An antibody Fv against a single-stranded DNA-binding protein

The binder covers a helix and the neighbouring strands and loops of a single-stranded DNA-binding protein from Morganellaceae, a surface mixing charged and hydrophobic side chains. All structures and binding effects here are computed, not measured.

Target: MELLNKVQLIARLGSSPKDNLKYSERNGEAMTYFSVAINRHDSEGKPITDWFNISAYGKIAEIAANFGQKGQLVYIEAKLQPTNNSCSIIMNFQTGVFRVLPNSRNTNAGAQNG

Starting design: VH: EVKLEESGGGLVQPGGSMKLSCAASGFDFKLYYMDWVRQSPEKGLEWVAEINPGKAPPAIHYAESVKGRFTVSRDDSKSSVYLQMNSLRAEDTGIYYCSGITFAYWGQGTLVTVSA VL: QVVLTQSPGIMSASPGEKVTITCSASSSLKEIYWFQQKPGTSPKLWIYSTSSLASGVPARFRGSGSGTSYSLTISRMEAEDAATYYCQQFLITPPTFGGGTKLEIK

In silico complex, binder last:
């Protein structure tokens, strides 16, 4: 029996992943972190922006750093990693997907949840 | 502009040794994985080795076919990666490419011919 | 290791024809990568992360697929598209490449 731990987002990059690209001194693994934004509307029609912080490790971090730029529409697959009283969203070699999507003229910012 | 340039290939006898070099420019070399990939008519494209970024000591992985015979290294101050090849065999013949930024960029390749 | 099997090995297409090249994986993958190689040159990254075109790649190219089945499609063949195309994975160590598909112009 396989259990599931998967996060999928279609969101706009709030920062360029290359700006935080670094390596682990322990094993030389590439890592970065960046933010993504999803715009939506609440029940009263008021705009709301949901922000998510993503950490990426290994070659997927290099992919994000090479191809990702602030403002781009991206598709992300990641997993939840428990921390103290919260969860981090992480991408690694086994669970990560980072794809830059075509920038549609008809962006649907209020309805682009998930 | 990202550039990768391999050198050091040539003709060598079975059992011999050869060292390949790859000079990189146009990106912050010390932050990126580097790979060696070889190409032959018989086996096509075949990954050879990777060396991770990092200061002490970088993680390194080899294809089983070359493990124990090949050694990859990097010199971040010279933006260069190297492949020391020992105990060479006929099946090691091919064009050797260095590749960077997760296979996004490739050099022109250097030919290694292992022939008696 | 993950074996990538490309089909067909060789094909020809006339200008304007739709071309589809397939890559089948021996294990389920998250992503596949495509490279274009012309004679006397090194491979060039063509499609990354299954469906994203590398810089400078014409919009007539499309990548698609999931799991064990992936494809590269050219909506309308042009003479400059004649080349050998390789699929690749590096999600599961060791990185492996397909055997290539040689695409010729009629």

Numbering is sequential along each chain. Binder residues are marked heavy or light; the rest are the target's. Each trial mutates the best design so far and is compared with it, and mutations carry forward only where stated.

Which bin does heavy T102V belong in: stronger binder, weaker binder or no change?

Prediction: Weaker binder. The CDR-H3 threonine rests against target K59 and I63 and hydrogen-bonds to E62. Valine is similar in shape but lacks the hydroxyl, which may be why the complex cannot be modelled reliably.

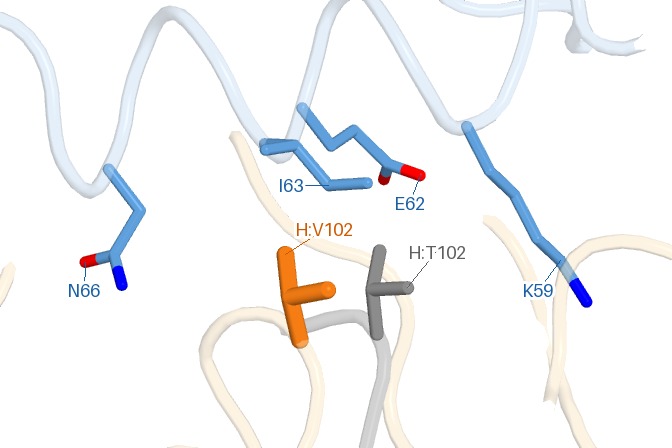
Heavy T102V near target K59, E62 and I63, with the old side chain gray, the new one orange and target residues blue. Dashes in these pictures mark polar contacts in a single prediction; the text goes by what most predictions agree on, which may be fewer bonds.

Would dropping heavy Y33N with light S51W from the panel mean missing a better binder?

Prediction: No, binding declines. Heavy Y33, in CDR-H1, lies against target A30, G58, K59 and E62 and hydrogen-bonds to the A30 backbone, while light S51 only grazes R99. Asparagine shortens the reach and tryptophan adds bulk; either could explain the uncertain placement.

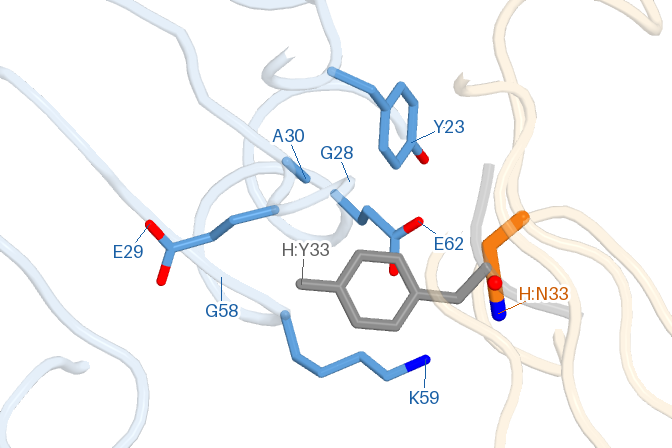
Heavy Y33N near target A30, K59 and E62.

Had the binder carried heavy Y33D, heavy Y105R and light E31H, would it hold the target more firmly?

Prediction: No, far less firmly. Aspartate would put negative charge near target E62, and histidine would probably forfeit light E31's salt bridge to R99. Heavy Y105 merely brushes N66. No dependable structure separates these effects.

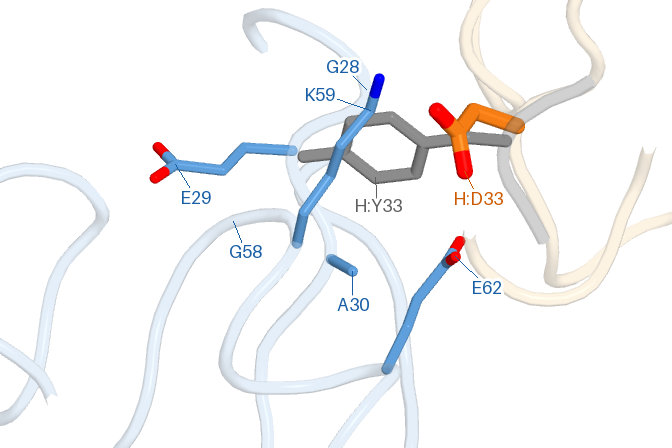
Heavy Y33D, laid onto the earlier pose, near target K59 and E62.

Does heavy P53S with light S52K impair binding?

Prediction: Yes, severely. Heavy P53, in CDR-H2, sits against target Y23 and G28, and light S52 hydrogen-bonds to the V100 backbone. Losing the rigid proline or the small serine could be responsible, but the variant's geometry is unresolved.

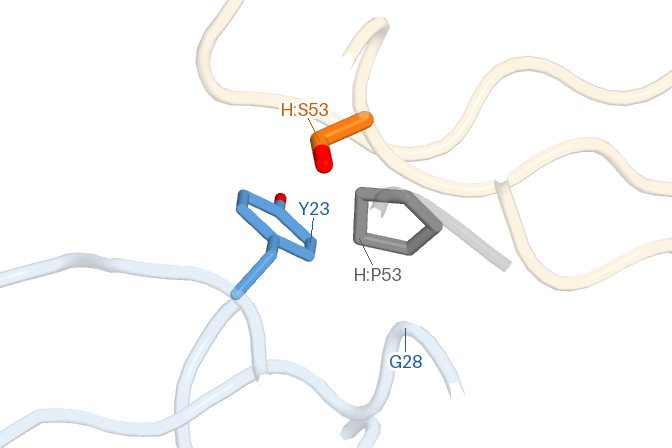
Heavy P53S near target Y23 and G28.

Could you say whether light S49K is favourable for binding?

Prediction: No, highly unfavourable. This CDR-L2 serine hydrogen-bonds to the backbone of target F98 and, through its own backbone, to R99. The lysine variant finds no convincing fit, suggesting little room for a large side chain against this strand.

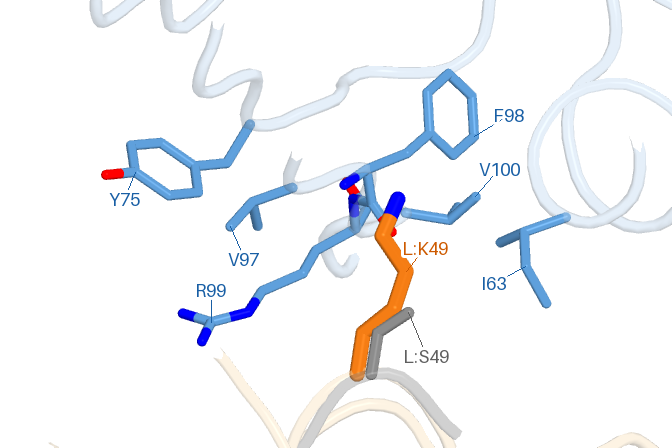
Light S49K, laid onto the earlier pose, near target F98 and R99.

In what direction, if any, would heavy E50T, light Y33N and light F90Y move binding?

Prediction: Downward. Heavy E50 forms a salt bridge with target K59, light Y33 covers I63, and light F90 meets K59, I63 and F93. The mutations remove a charge and make hydrophobic contacts more polar. Without a trustworthy model, none can be singled out.

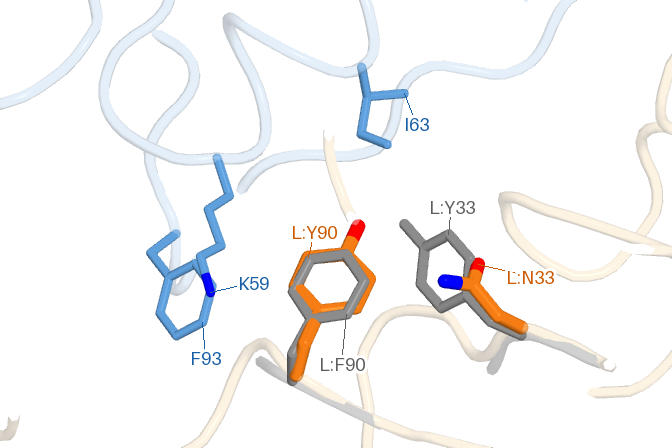
Light F90Y and Y33N, laid onto the earlier pose, near target K59, I63 and F93.

Is light Y48R best sorted as stronger, weaker or unchanged in binding?

Prediction: Much weaker. This framework tyrosine lies against target F67. Arginine replaces an aromatic partner with a flexible, charged one, a plausible reason that no clear binding arrangement emerges.

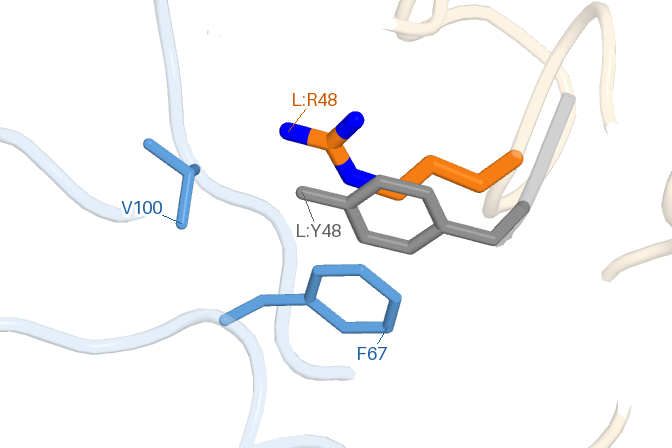
Light Y48R near target F67 and V100.

If I set aside heavy Y33L with light K30R, would I miss a better binder?

Prediction: No, binding falls sharply. Leucine cannot make the tyrosine's hydrogen bond to target A30. Light K30, in CDR-L1, touches V97 and pairs with E77 but sits near the positive K6; arginine keeps that charge and adds bulk. The docking is too uncertain to assign blame.

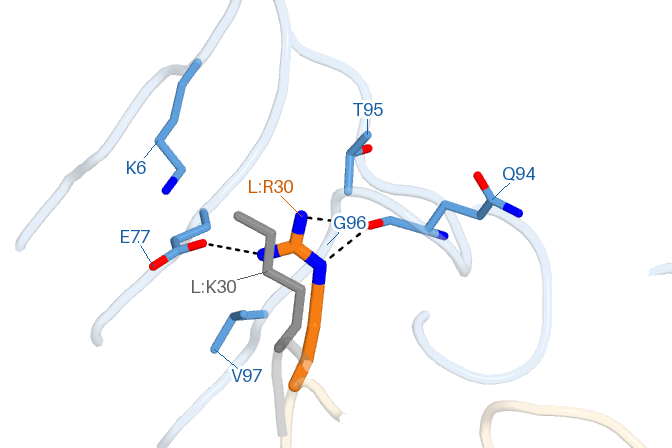
Light K30R near target K6, E77 and V97.

Would the binder grip more firmly with light Y48M?

Prediction: No, far less firmly, and its position becomes doubtful. Methionine is hydrophobic yet fares poorly, like arginine, so target F67 seems to prefer a flat ring.

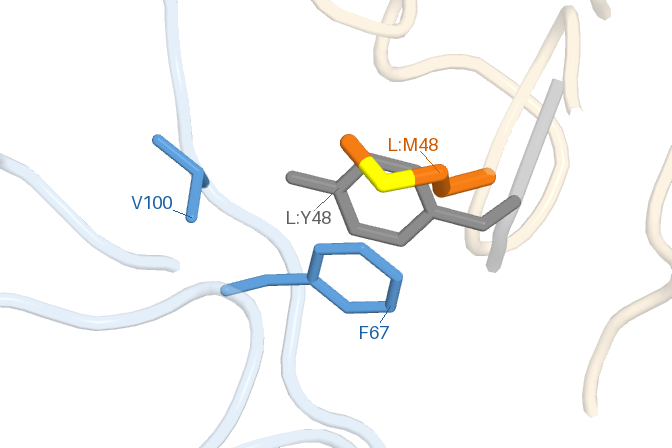
Light Y48M near target F67 and V100.

Does heavy Y33R impair binding?

Prediction: No, it improves binding greatly. Arginine gives up the contacts with target A30 and G58, still lies along K59 and E62, and forms a salt bridge with E62. That pairing, unavailable to asparagine, aspartate or leucine, apparently outweighs repulsion from K59.

The binder also shifts. Heavy N52 gains contact with Y23 and a hydrogen bond to the G28 backbone, and heavy T102 bonds to N66. Heavy L31 loosens from L21 and Y23, and heavy Y32 leaves E62. This becomes the best design so far.

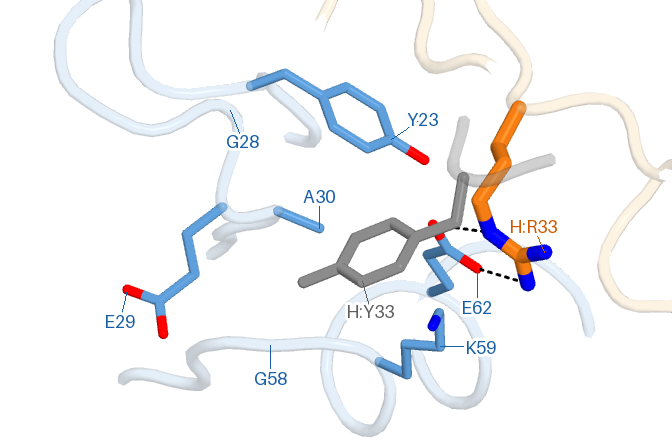
Heavy Y33R near target A30, K59 and E62.

May I ask whether light Y48E, S51N and F90L together are favourable?

Prediction: No, unfavourable. Light E48 keeps the contact with target F67 but loses the one the tyrosine now makes with V100. Light L90 still meets K59 and I63, and light N51 remains marginal. Heavy T102 gains I63 while light T50 loses R99. Replacing aromatic rings may thin the packing, though no mutation is isolated.

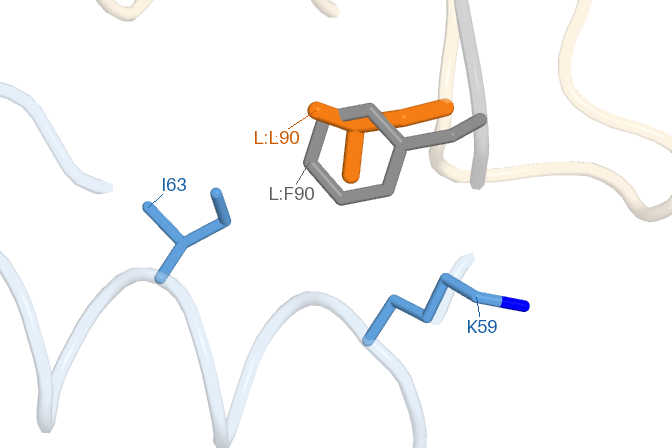
Light F90L near target K59 and I63.

Which way, if any, would heavy Y32F, light S49Y and light I92V move binding?

Prediction: Steeply downward, with no credible complex. Heavy Y32 rests on target N66, and light I92 hardly reaches F93. Crowding by light Y49 at F98 and R99 would fit the lysine result, but the other mutations may contribute.

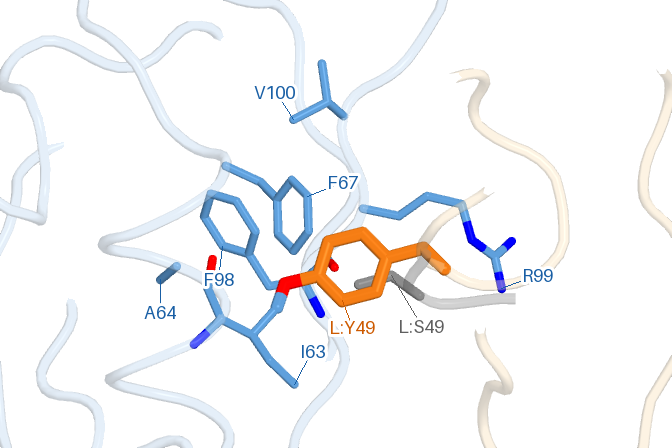
Light S49Y near target F98 and R99.

Where do heavy R33D, heavy T102I and light F90Y fall: stronger, weaker or no change?

Prediction: Much weaker. Aspartate reverses the charge facing target E62, isoleucine removes the hydroxyl available to E62 and N66, and tyrosine adds polarity beside I63. Any of these could account for the poorly defined complex.

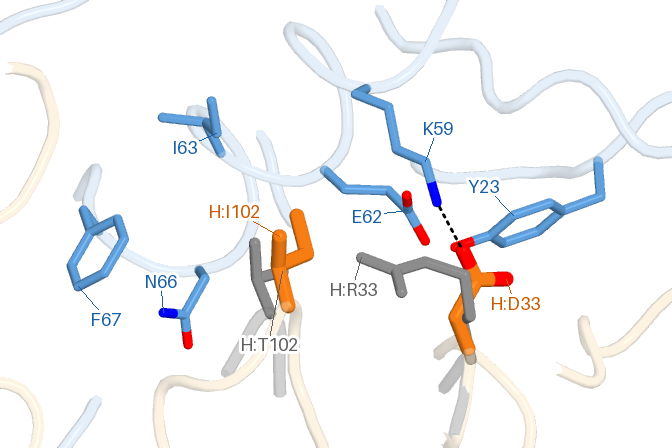
Heavy R33D and T102I near target K59, E62 and N66.

Would leaving out heavy L31R, light K30N and light I92Q mean missing a better binder?

Prediction: Yes, this set binds better. Heavy R31 hydrogen-bonds to the backbone of target K18, where leucine only skimmed L21 and Y23. Light N30 surrenders lysine's contacts, including the E77 salt bridge, but escapes repulsion from K6 and hydrogen-bonds to the backbone of F93, Q94 and G96. Light Q92 stays peripheral, and light L91 gains I60. The backbone bonds probably help, though the credit cannot be divided. All three mutations carry forward.

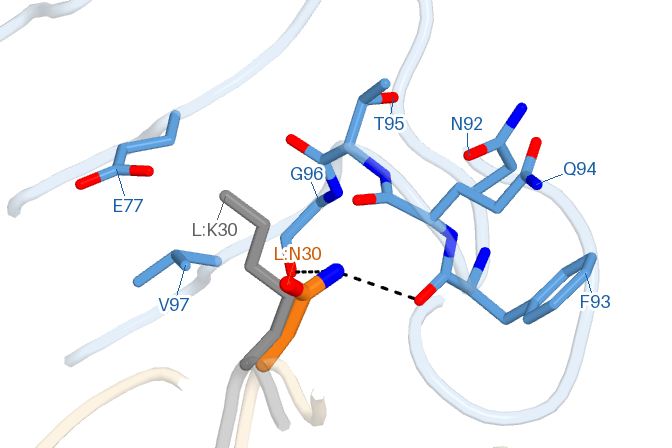
Light K30N near target E77, F93, Q94 and G96.

With heavy D28S and light L91Q, would the binder hold on more firmly?

Prediction: No, far less firmly. Heavy position 28 makes no lasting contact either way. In CDR-L3, light L91 leans on target K59 and I60, whereas glutamine meets F93 instead. The binder shifts, gaining heavy-chain contacts with L21, I63 and N66 but losing light E31's bond to the F98 backbone. Lost hydrophobic packing is a likely, unproven cause.

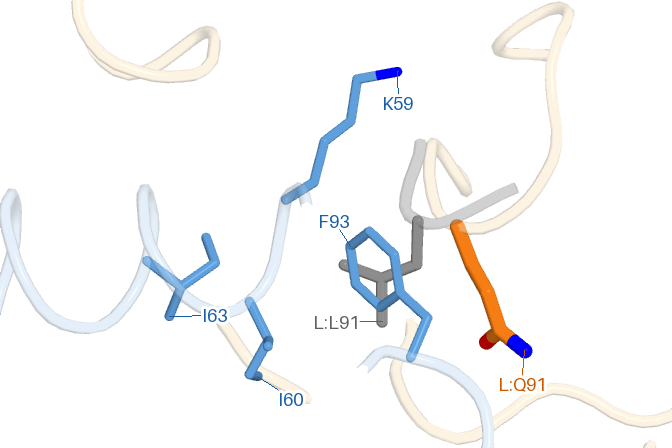
Light L91Q near target K59, I60 and F93.

Does heavy Y105R alone impair binding?

Prediction: No, binding stays about the same. The tyrosine has no persistent partner here, and arginine just brushes target N113. Heavy I101 gains a backbone hydrogen bond to N66, with no evident benefit. The mutation is not kept.

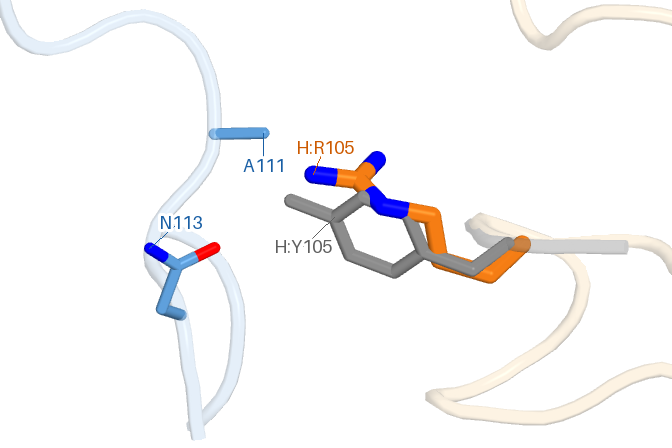
Heavy Y105R near target A111 and N113.

Could you say whether heavy Y32R with light S52N is favourable?

Prediction: Yes, favourable. Where tyrosine now only grazes target N66, heavy R32 hydrogen-bonds to it and lies against L21. Light N52 keeps the bond to the V100 backbone and adds packing there. Heavy I101 bonds to N66, and heavy Y105 meets A111. Either mutation could supply the gain, and both are kept.

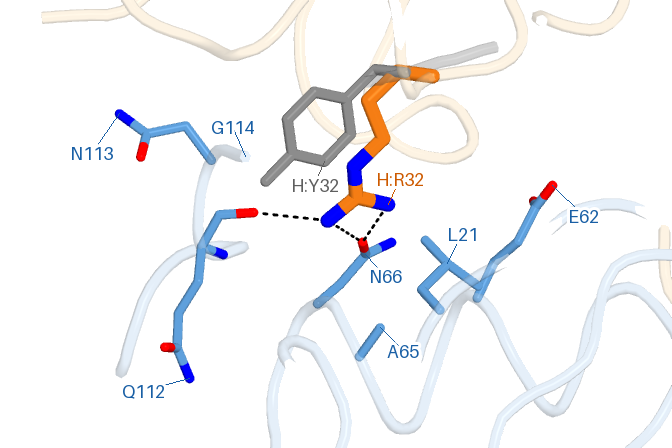
Heavy Y32R near target L21 and N66.

The overall best design carries heavy L31R, Y32R and Y33R with light K30N, S52N and I92Q. It is predicted to bind far better than the start, through a confidently modelled interface in which heavy R31 now bonds to the backbone of target L21.

Final design: VH: EVKLEESGGGLVQPGGSMKLSCAASGFDFKRRRMDWVRQSPEKGLEWVAEINPGKAPPAIHYAESVKGRFTVSRDDSKSSVYLQMNSLRAEDTGIYYCSGITFAYWGQGTLVTVSA VL: QVVLTQSPGIMSASPGEKVTITCSASSSLNEIYWFQQKPGTSPKLWIYSTSNLASGVPARFRGSGSGTSYSLTISRMEAEDAATYYCQQFLQTPPTFGGGTKLEIK

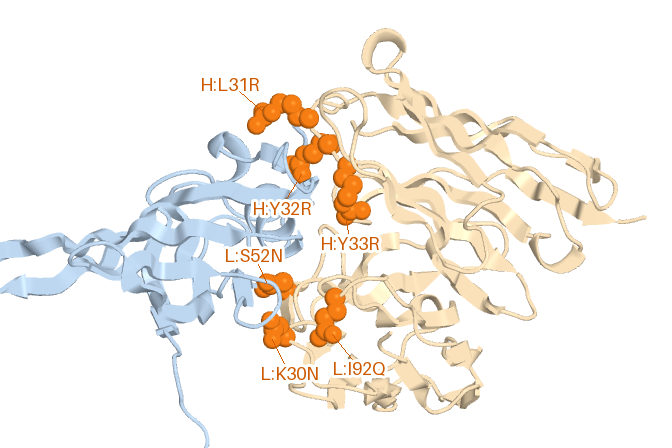
The final complex, with the target pale blue, the binder pale orange and side chains that differ from the start as orange spheres.

What does this target want from a binder?

Along the helix, the predictions favor arginine at heavy 33 for target E62, the clearest single gain, and threonine at heavy 102 for E62 and N66. They favor an aromatic ring at light 48 for F67 and, on the strand, a small serine at light 49.

Evidence from combined mutations is less certain. It supports arginines at heavy 31 and 32 near target L21, asparagines at light 30 and 52 for exposed backbone, and proline at heavy 53 against Y23. It also supports keeping heavy E50 and light E31 opposite K59 and R99, and hydrophobic light Y33, F90 and L91 over K59, I60 and I63.

The predictions argue against negative charge facing E62, losing the hydroxyl at heavy 102, bulk at light 49 and removing the ring beside F67.